Substitutions in a nanobody against a DUF6957 domain-containing protein

The target, a DUF6957 domain-containing protein from Gammaproteobacteria: MAGTKLEKFNDFLLTEGEVIDSTCDDEAASIALAQELCPGKPYCSVRQWVLVDLDISDDKKALLKNQGLQPILLYAHSVVTDSARRFAPGDWVRSTLLVNLKSDFLFETKNSVYILLGAGSRKTAEPTVVTSIF

The starting nanobody, numbered sequentially rather than by an antibody scheme: QVQLQESGGGLVQPGGSLRLSCAASGSISSNNSMGWYRQTPGNQRELVATITSGGITKYADSLKGRFTISRENAENTVYLQMNSLKPEDTAIYYCKYMELTSDFDFDAYWGQGTQVTVSS

Structure prediction before any mutation:
Amino acid sequence: MAGTKLEKFNDFLLTEGEVIDSTCDDEAASIALAQELCPGKPYCSVRQWVLVDLDISDDKKALLKNQGLQPILLYAHSVVTDSARRFAPGDWVRSTLLVNLKSDFLFETKNSVYILLGAGSRKTAEPTVVTSIF
Amino acid sequence: QVQLQESGGGLVQPGGSLRLSCAASGSISSNNSMGWYRQTPGNQRELVATITSGGITKYADSLKGRFTISRENAENTVYLQMNSLKPEDTAIYYCKYMELTSDFDFDAYWGQGTQVTVSS
Repeated sequence: MAGTKLEKFNDFLLTEGEVIDSTCDDEAASIALAQELCPGKPYCSVRQWVLVDLDISDDKKALLKNQGLQPILLYAHSVVTDSARRFAPGDWVRSTLLVNLKSDFLFETKNSVYILLGAGSRKTAEPTVVTSIF
Repeated sequence: QVQLQESGGGLVQPGGSLRLSCAASGSISSNNSMGWYRQTPGNQRELVATITSGGITKYADSLKGRFTISRENAENTVYLQMNSLKPEDTAIYYCKYMELTSDFDFDAYWGQGTQVTVSS
């Protein structure tokens, strides 16, 4: 019998979020910009993405901000290209916490930049829901 | 640090079945994902199915429910049951293990691959 994590993750997937219109559909140009603005970081272009605001206390949000992090994760249902070959086309991915969102479509984390292709959405979820992806 | 051993590939007639196995050994994280991917000559490696240690699965849309992924966490082994095999399923099938490191990065480990050939 599937546990609570599977049910919570399915609920997260099915819950409608705020739609975010596409700001980028040109992968090649976006990769070039990611390499310019985030030099030295592997890039991972994705589609069907969701920005996830973590439902955590204000105290925890402040601790993250002090570390240069924002309480936002990326979930993407479809990887297009991963320069570090960690993910294959069609894989899903959950990022680590956001450092900066550059140019409205470059989701930079400490060790990677995710290129947000096409339209996506934004949702709020508890950390346990999104960490269950691993 | 992680080694993957695939098995179960081979030659099968159209409509037949195969079960692939992949055992992970070494420094295994309690929170990981494992999966199967396939590759034909001249093409990129593509997702077939993944499963997390918590049991969450994803399948490639094109497989129409013919394949089932499962895992045995105690043995860190993932399985792919492939039914109703077609010639277009002919490919090298690779196992992948992935985990999040303490440095907020992802480590992916790939197996050597096992050949599946569906031929009349």

All structures and binding effects here were computed, not measured, and may be mistaken.

Round 1. The CDR3 substitutions M98→Y/D105→I lowered predicted affinity. M98 had rested against the target's F87 and F134, and D105 had formed a salt bridge with its R86. The variant could not be placed reliably, so crowding by the tyrosine and loss of the charge pair both remained possible causes. The starting design stayed the current lead.

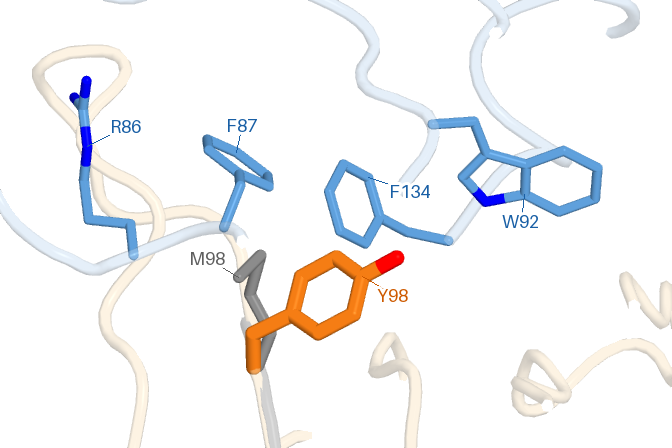
M98→Y overlaid on the earlier pose near target R86, F87, W92 and F134, with the old side chain gray, the new one orange and target residues blue. The close-ups each come from a single predicted structure, whose polar contacts are dashed; the description keeps to bonds found in a majority of the models.

Round 2. N31→D, in CDR1, was predicted to be deleterious and was dropped. N31 had only grazed the target's F134, and the model found no dependable pose with aspartate. Since F134 ends the modelled chain, an acid may have been unwelcome near its terminal carboxylate.

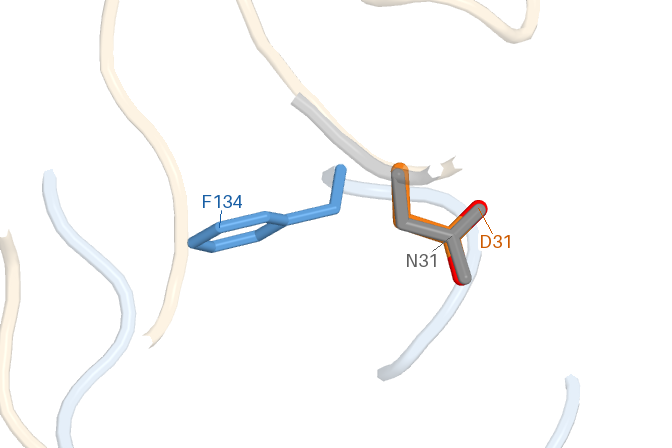
N31→D beside target F134.

Round 3. With I56→F/F104→Y, the nanobody was predicted to bind much more tightly, and this variant became the current lead. In CDR2, F56 kept isoleucine's contacts with target L6 and F9 and reached W92 and I133, plausibly filling a hydrophobic patch more fully. In CDR3, Y104 left target T96 for K110 and a backbone hydrogen bond to N111. The binder's T52 also gained a hydrogen bond to the I133 backbone. Neither substitution could be credited alone.

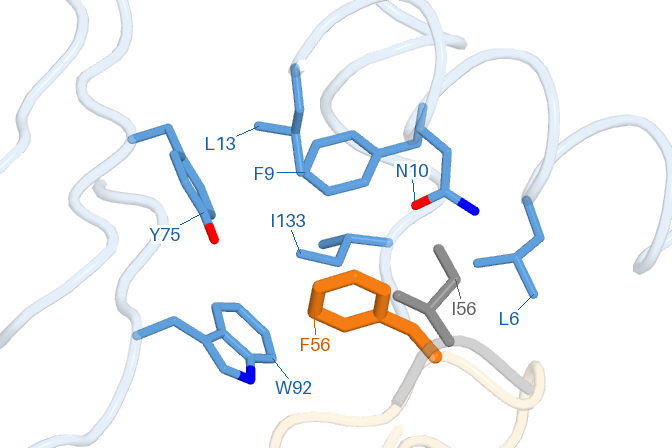
I56→F among target L6, F9, W92 and I133.

Round 4. N31→K/G55→R was predicted to be neutral and was not kept. K31 leaned on target F134, while R55 in CDR2, like the glycine before it, hardly reached target L6. The binder's R45 also came close to the like-charged target R85. Neither new positive charge found an acidic partner.

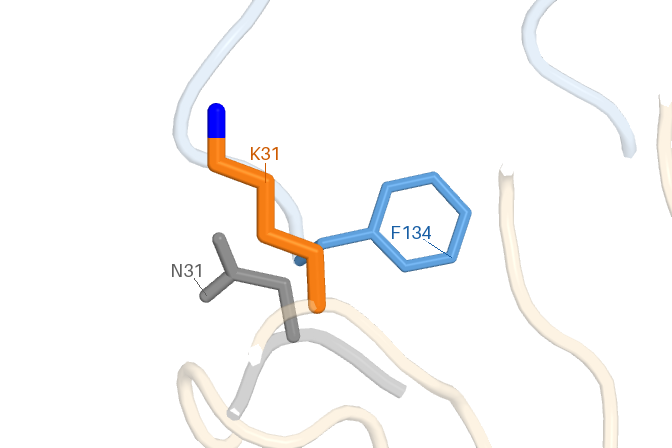
N31→K next to target F134.

Round 5. Predicted affinity fell sharply with N31→K/Y104→L, which was discarded. Y104 had engaged target K110 and N111, but the variant gave no trustworthy pose for comparison. Because K31 had been tolerated in round 4, suspicion fell on the loss of the aromatic ring at 104, although that change was not isolated.

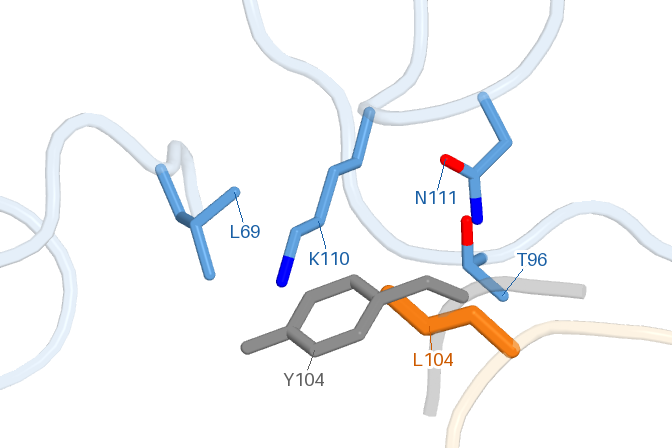
Y104→L near target L69, T96, K110 and N111.

Round 6. K58→R/A108→F made the nanobody far less likely to bind, by the model, and was rejected. In CDR2, R58 kept lysine's hydrogen bond to the target's H77 backbone but lost the one to G90. In CDR3, F108 lay against target R86, as alanine had. The binder's T52 and F56 lost contact with W92, and its framework L47 lost a backbone hydrogen bond to P89. The larger side chains may have shifted the fit.

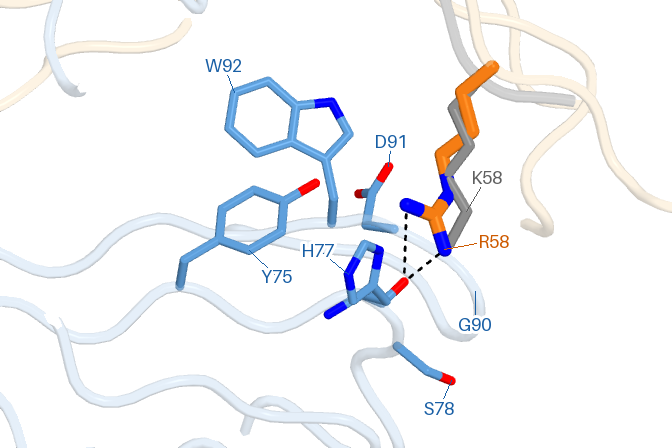
K58→R near target H77, G90 and W92.

Round 7. T52→I/D105→K left predicted affinity about unchanged, and the current lead stood. In CDR2, I52 still met target W92 and I133 but gave up F134 and threonine's hydrogen bond. D105 by then only skimmed target R86, and K105 settled against N111. Tolerance of this charge reversal suggested that the original salt bridge was dispensable.

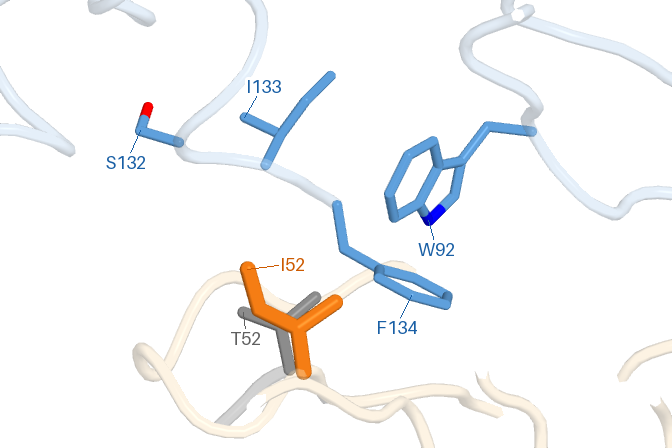
T52→I beside target W92, I133 and F134.

Round 8. G54→I/A108→I was predicted to be beneficial and became the current lead. In CDR2, glycine had scarcely touched the target, whereas I54 nestled against its K5, L6, S132 and I133. I108 retained the contact with target R86, and the binder's N31 gained hydrogen bonds to the T131 and F134 backbones. Filling the space at 54 was the more visible change, though both substitutions may have contributed.

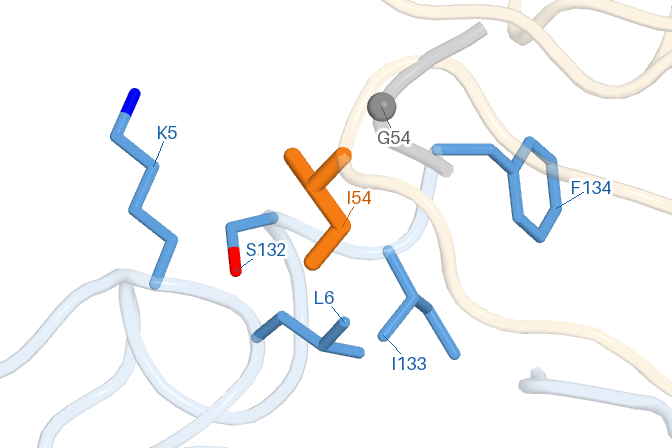
G54→I among target K5, L6, S132 and I133.

Round 9. The T50→V/D105→M variant was predicted to bind much more weakly and was set aside. In CDR2, T50 had hydrogen-bonded to target W92. Valine, similar in shape but lacking the hydroxyl, could not, and the binder's T52 lost its bond to I133 too. Position 105 remained marginal, near target T96 and N111, so the missing hydroxyl seemed the likelier cause.

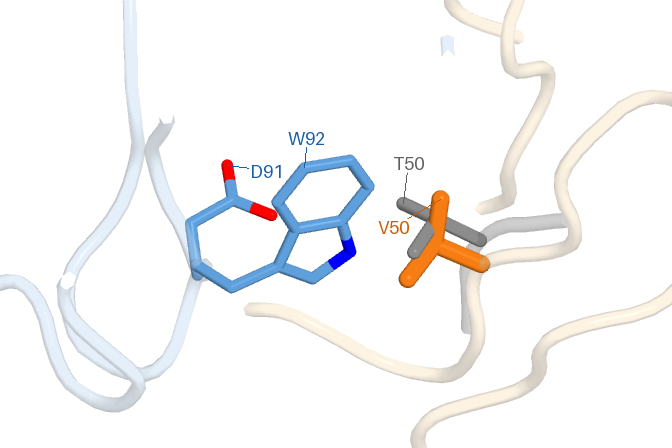
T50→V near target D91 and W92.

Round 10. N31→L/M98→E was predicted to be strongly deleterious and was not adopted. No reliable pose emerged, but both changes opposed the earlier contacts. Leucine could not reproduce the amide's hydrogen bonds to the target's T131 and F134 backbones, and glutamate would have put a charge against its nonpolar F87 and F134.

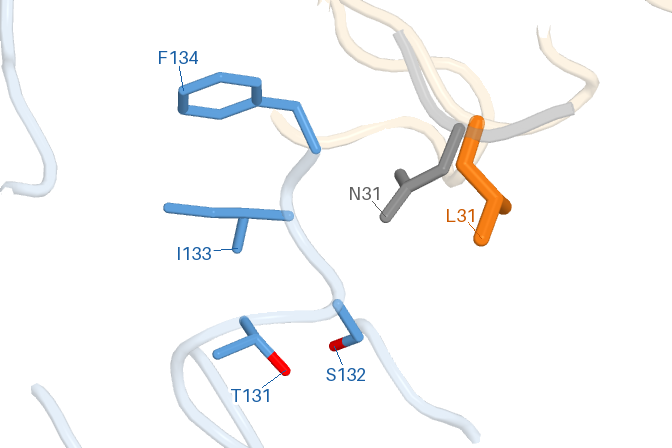
N31→L overlaid on the earlier pose near target T131, S132, I133 and F134.

Round 11. S33→N/I54→L had no clear effect on predicted affinity, so the current lead was retained. In CDR1, N33 made firmer contact with target F134 than serine had. L54 exchanged target L6 for A2 while keeping K5, S132 and I133, suggesting that either branched hydrophobic residue could occupy this site.

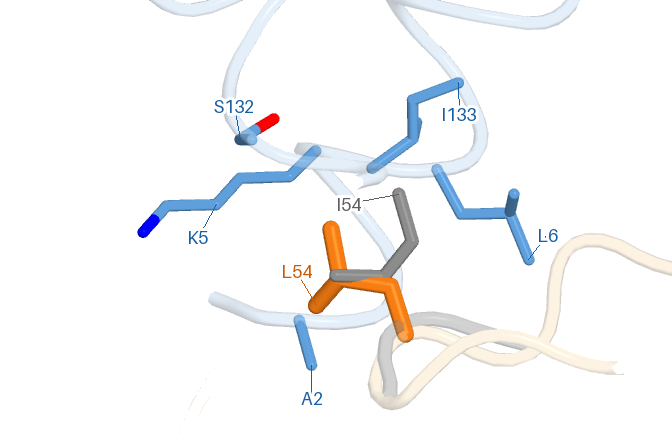
I54→L among target A2, K5, L6, S132 and I133.

Round 12. Predicted affinity was lower with F56→Y/I108→L, and the pair was dropped. Y56 preserved the ring's contacts with target L6, F9, L13 and W92 and added hydrogen bonds to Y75 and H77, while L108 stayed on R86. However, the binder's T52 lost its hold on I133, and N31 stopped packing against F134. The new bonds may not have repaid these losses or the cost of removing water from the hydroxyl.

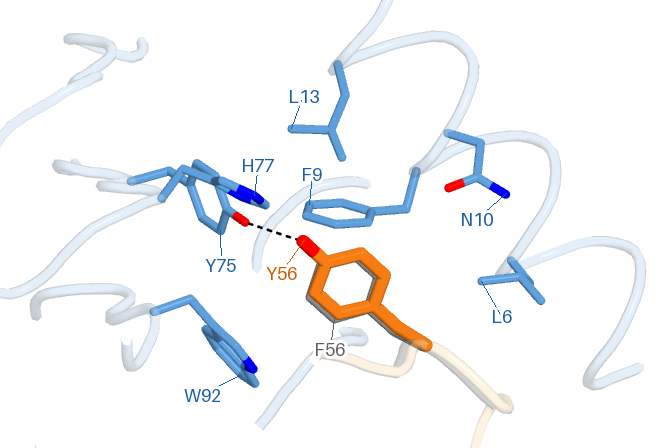
F56→Y near target L6, F9, L13, Y75, H77 and W92.

Round 13. T52→N alone greatly reduced predicted affinity and was rejected. Asparagine kept the hydrogen bond to the target's I133 backbone but no longer packed against W92 or I133. Isoleucine had done the reverse in round 7 with no net penalty, albeit alongside D105→K. Nonpolar contact from a β-branched side chain therefore appeared to matter more than the bond.

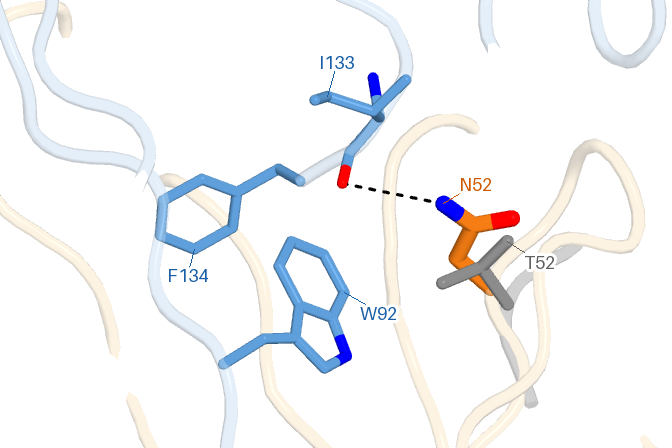
T52→N beside target W92, I133 and F134.

Round 14. By the model, F106→M/I108→A was much less likely to bind, and it went no further. In CDR3, M106 kept target F87 and F134 and added W92 and V93, while A108 still met R86. The binder's N31 lost its bonds to the target backbone. The local contacts did not explain the decline, though a flexible chain may have fitted less well than a rigid ring, and alanine offered less surface than isoleucine.

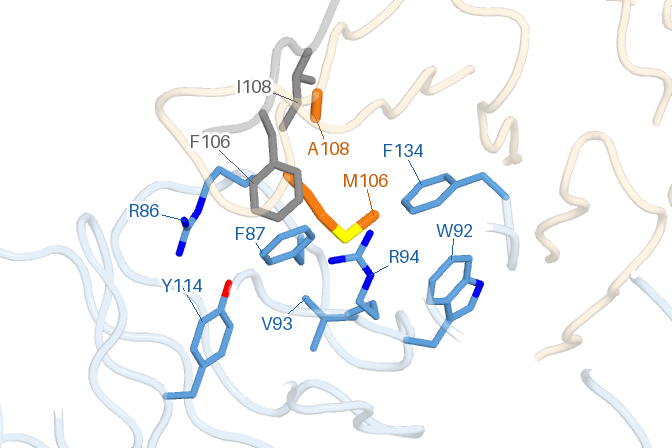
F106→M and I108→A near target R86, F87, W92, V93 and F134.

Round 15. N31→L/I54→G brought a large drop in predicted affinity and was discarded. L31 touched target F134 but lacked asparagine's hydrogen bonds. G54 gained a backbone bond to F134 while surrendering the packing against target K5, L6, S132 and I133. The binder's T50 also lost its bond to W92. The result was consistent with a need for polarity at 31, bulk at 54, or both.

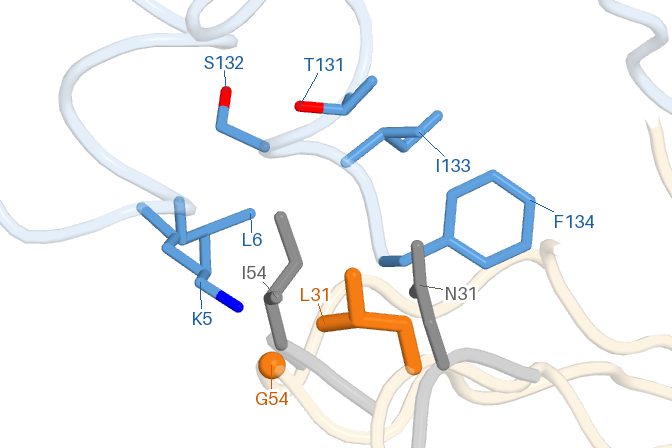
I54→G and N31→L near target K5, L6, T131, S132, I133 and F134.

Round 16. M98→I was predicted to bind more tightly and became the current lead. Isoleucine met the same target residues, F87 and F134, but its compact, less flexible shape may have seated CDR3 better. The binder's L100 gained contact with target T131, Y104 with target L54, and S33 with target W92. Predicted affinity rose even though N31 and T52 lost hydrogen bonds to the F134 and I133 backbones, respectively.

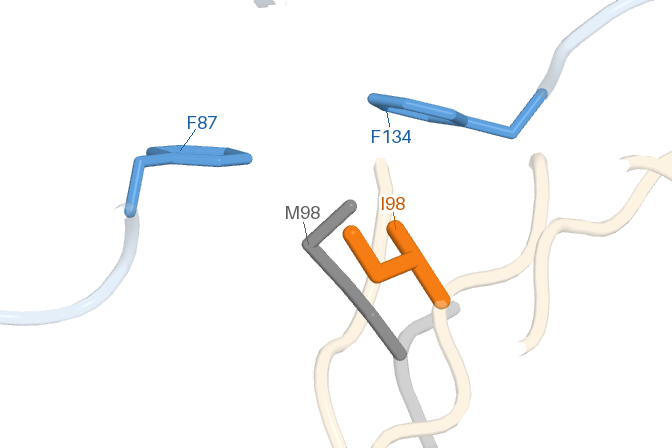
M98→I beside target F87 and F134.

The best design overall carried G54→I/I56→F/M98→I/F104→Y/A108→I. It had a confidently modelled interface and far higher predicted affinity than the start.

Its sequence: QVQLQESGGGLVQPGGSLRLSCAASGSISSNNSMGWYRQTPGNQRELVATITSIGFTKYADSLKGRFTISRENAENTVYLQMNSLKPEDTAIYYCKYIELTSDYDFDIYWGQGTQVTVSS

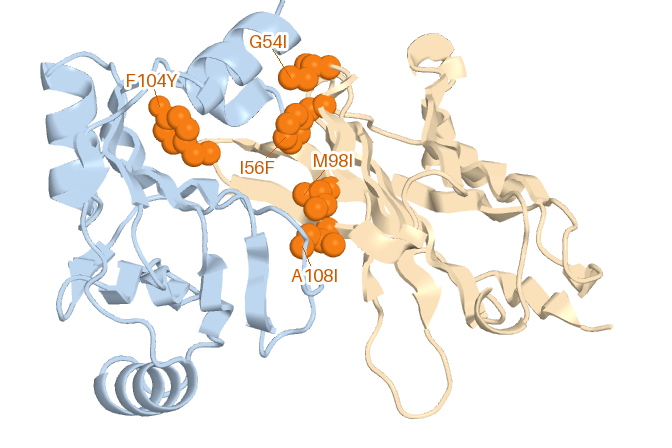
The final complex, with the target pale blue, the nanobody pale orange and side chains differing from the start as orange spheres.

For this target, the predictions favored close hydrophobic packing in two regions. In CDR2, this meant isoleucine or leucine at 54, phenylalanine at 56 and a β-branched residue at 52, together covering target K5, L6, F9, L13, W92 and I133. In CDR3, it meant isoleucine at 98 and phenylalanine at 106 against target F87 and F134, with isoleucine at 108 on R86 and F87. Tyrosine was favored at 104, where it finally lay among target L54, L73, L97 and P127.

The favored polar residues were N31 and K58, bonded to the target backbone, and the hydroxyl-bearing T50. The binder's Y37 and K96 held target D91 by a hydrogen bond and a salt bridge, but were never varied. Position 105 appeared not to need its negative charge.

The predictions most directly disfavored aspartate at 31 and asparagine at 52. Paired substitutions also cautioned against leucine at 31, valine at 50, glycine at 54, tyrosine at 56, arginine at 58, tyrosine or glutamate at 98, and loss of the rings at 104 and 106. Extra hydrogen bonds were not favored when packing was lost alongside them.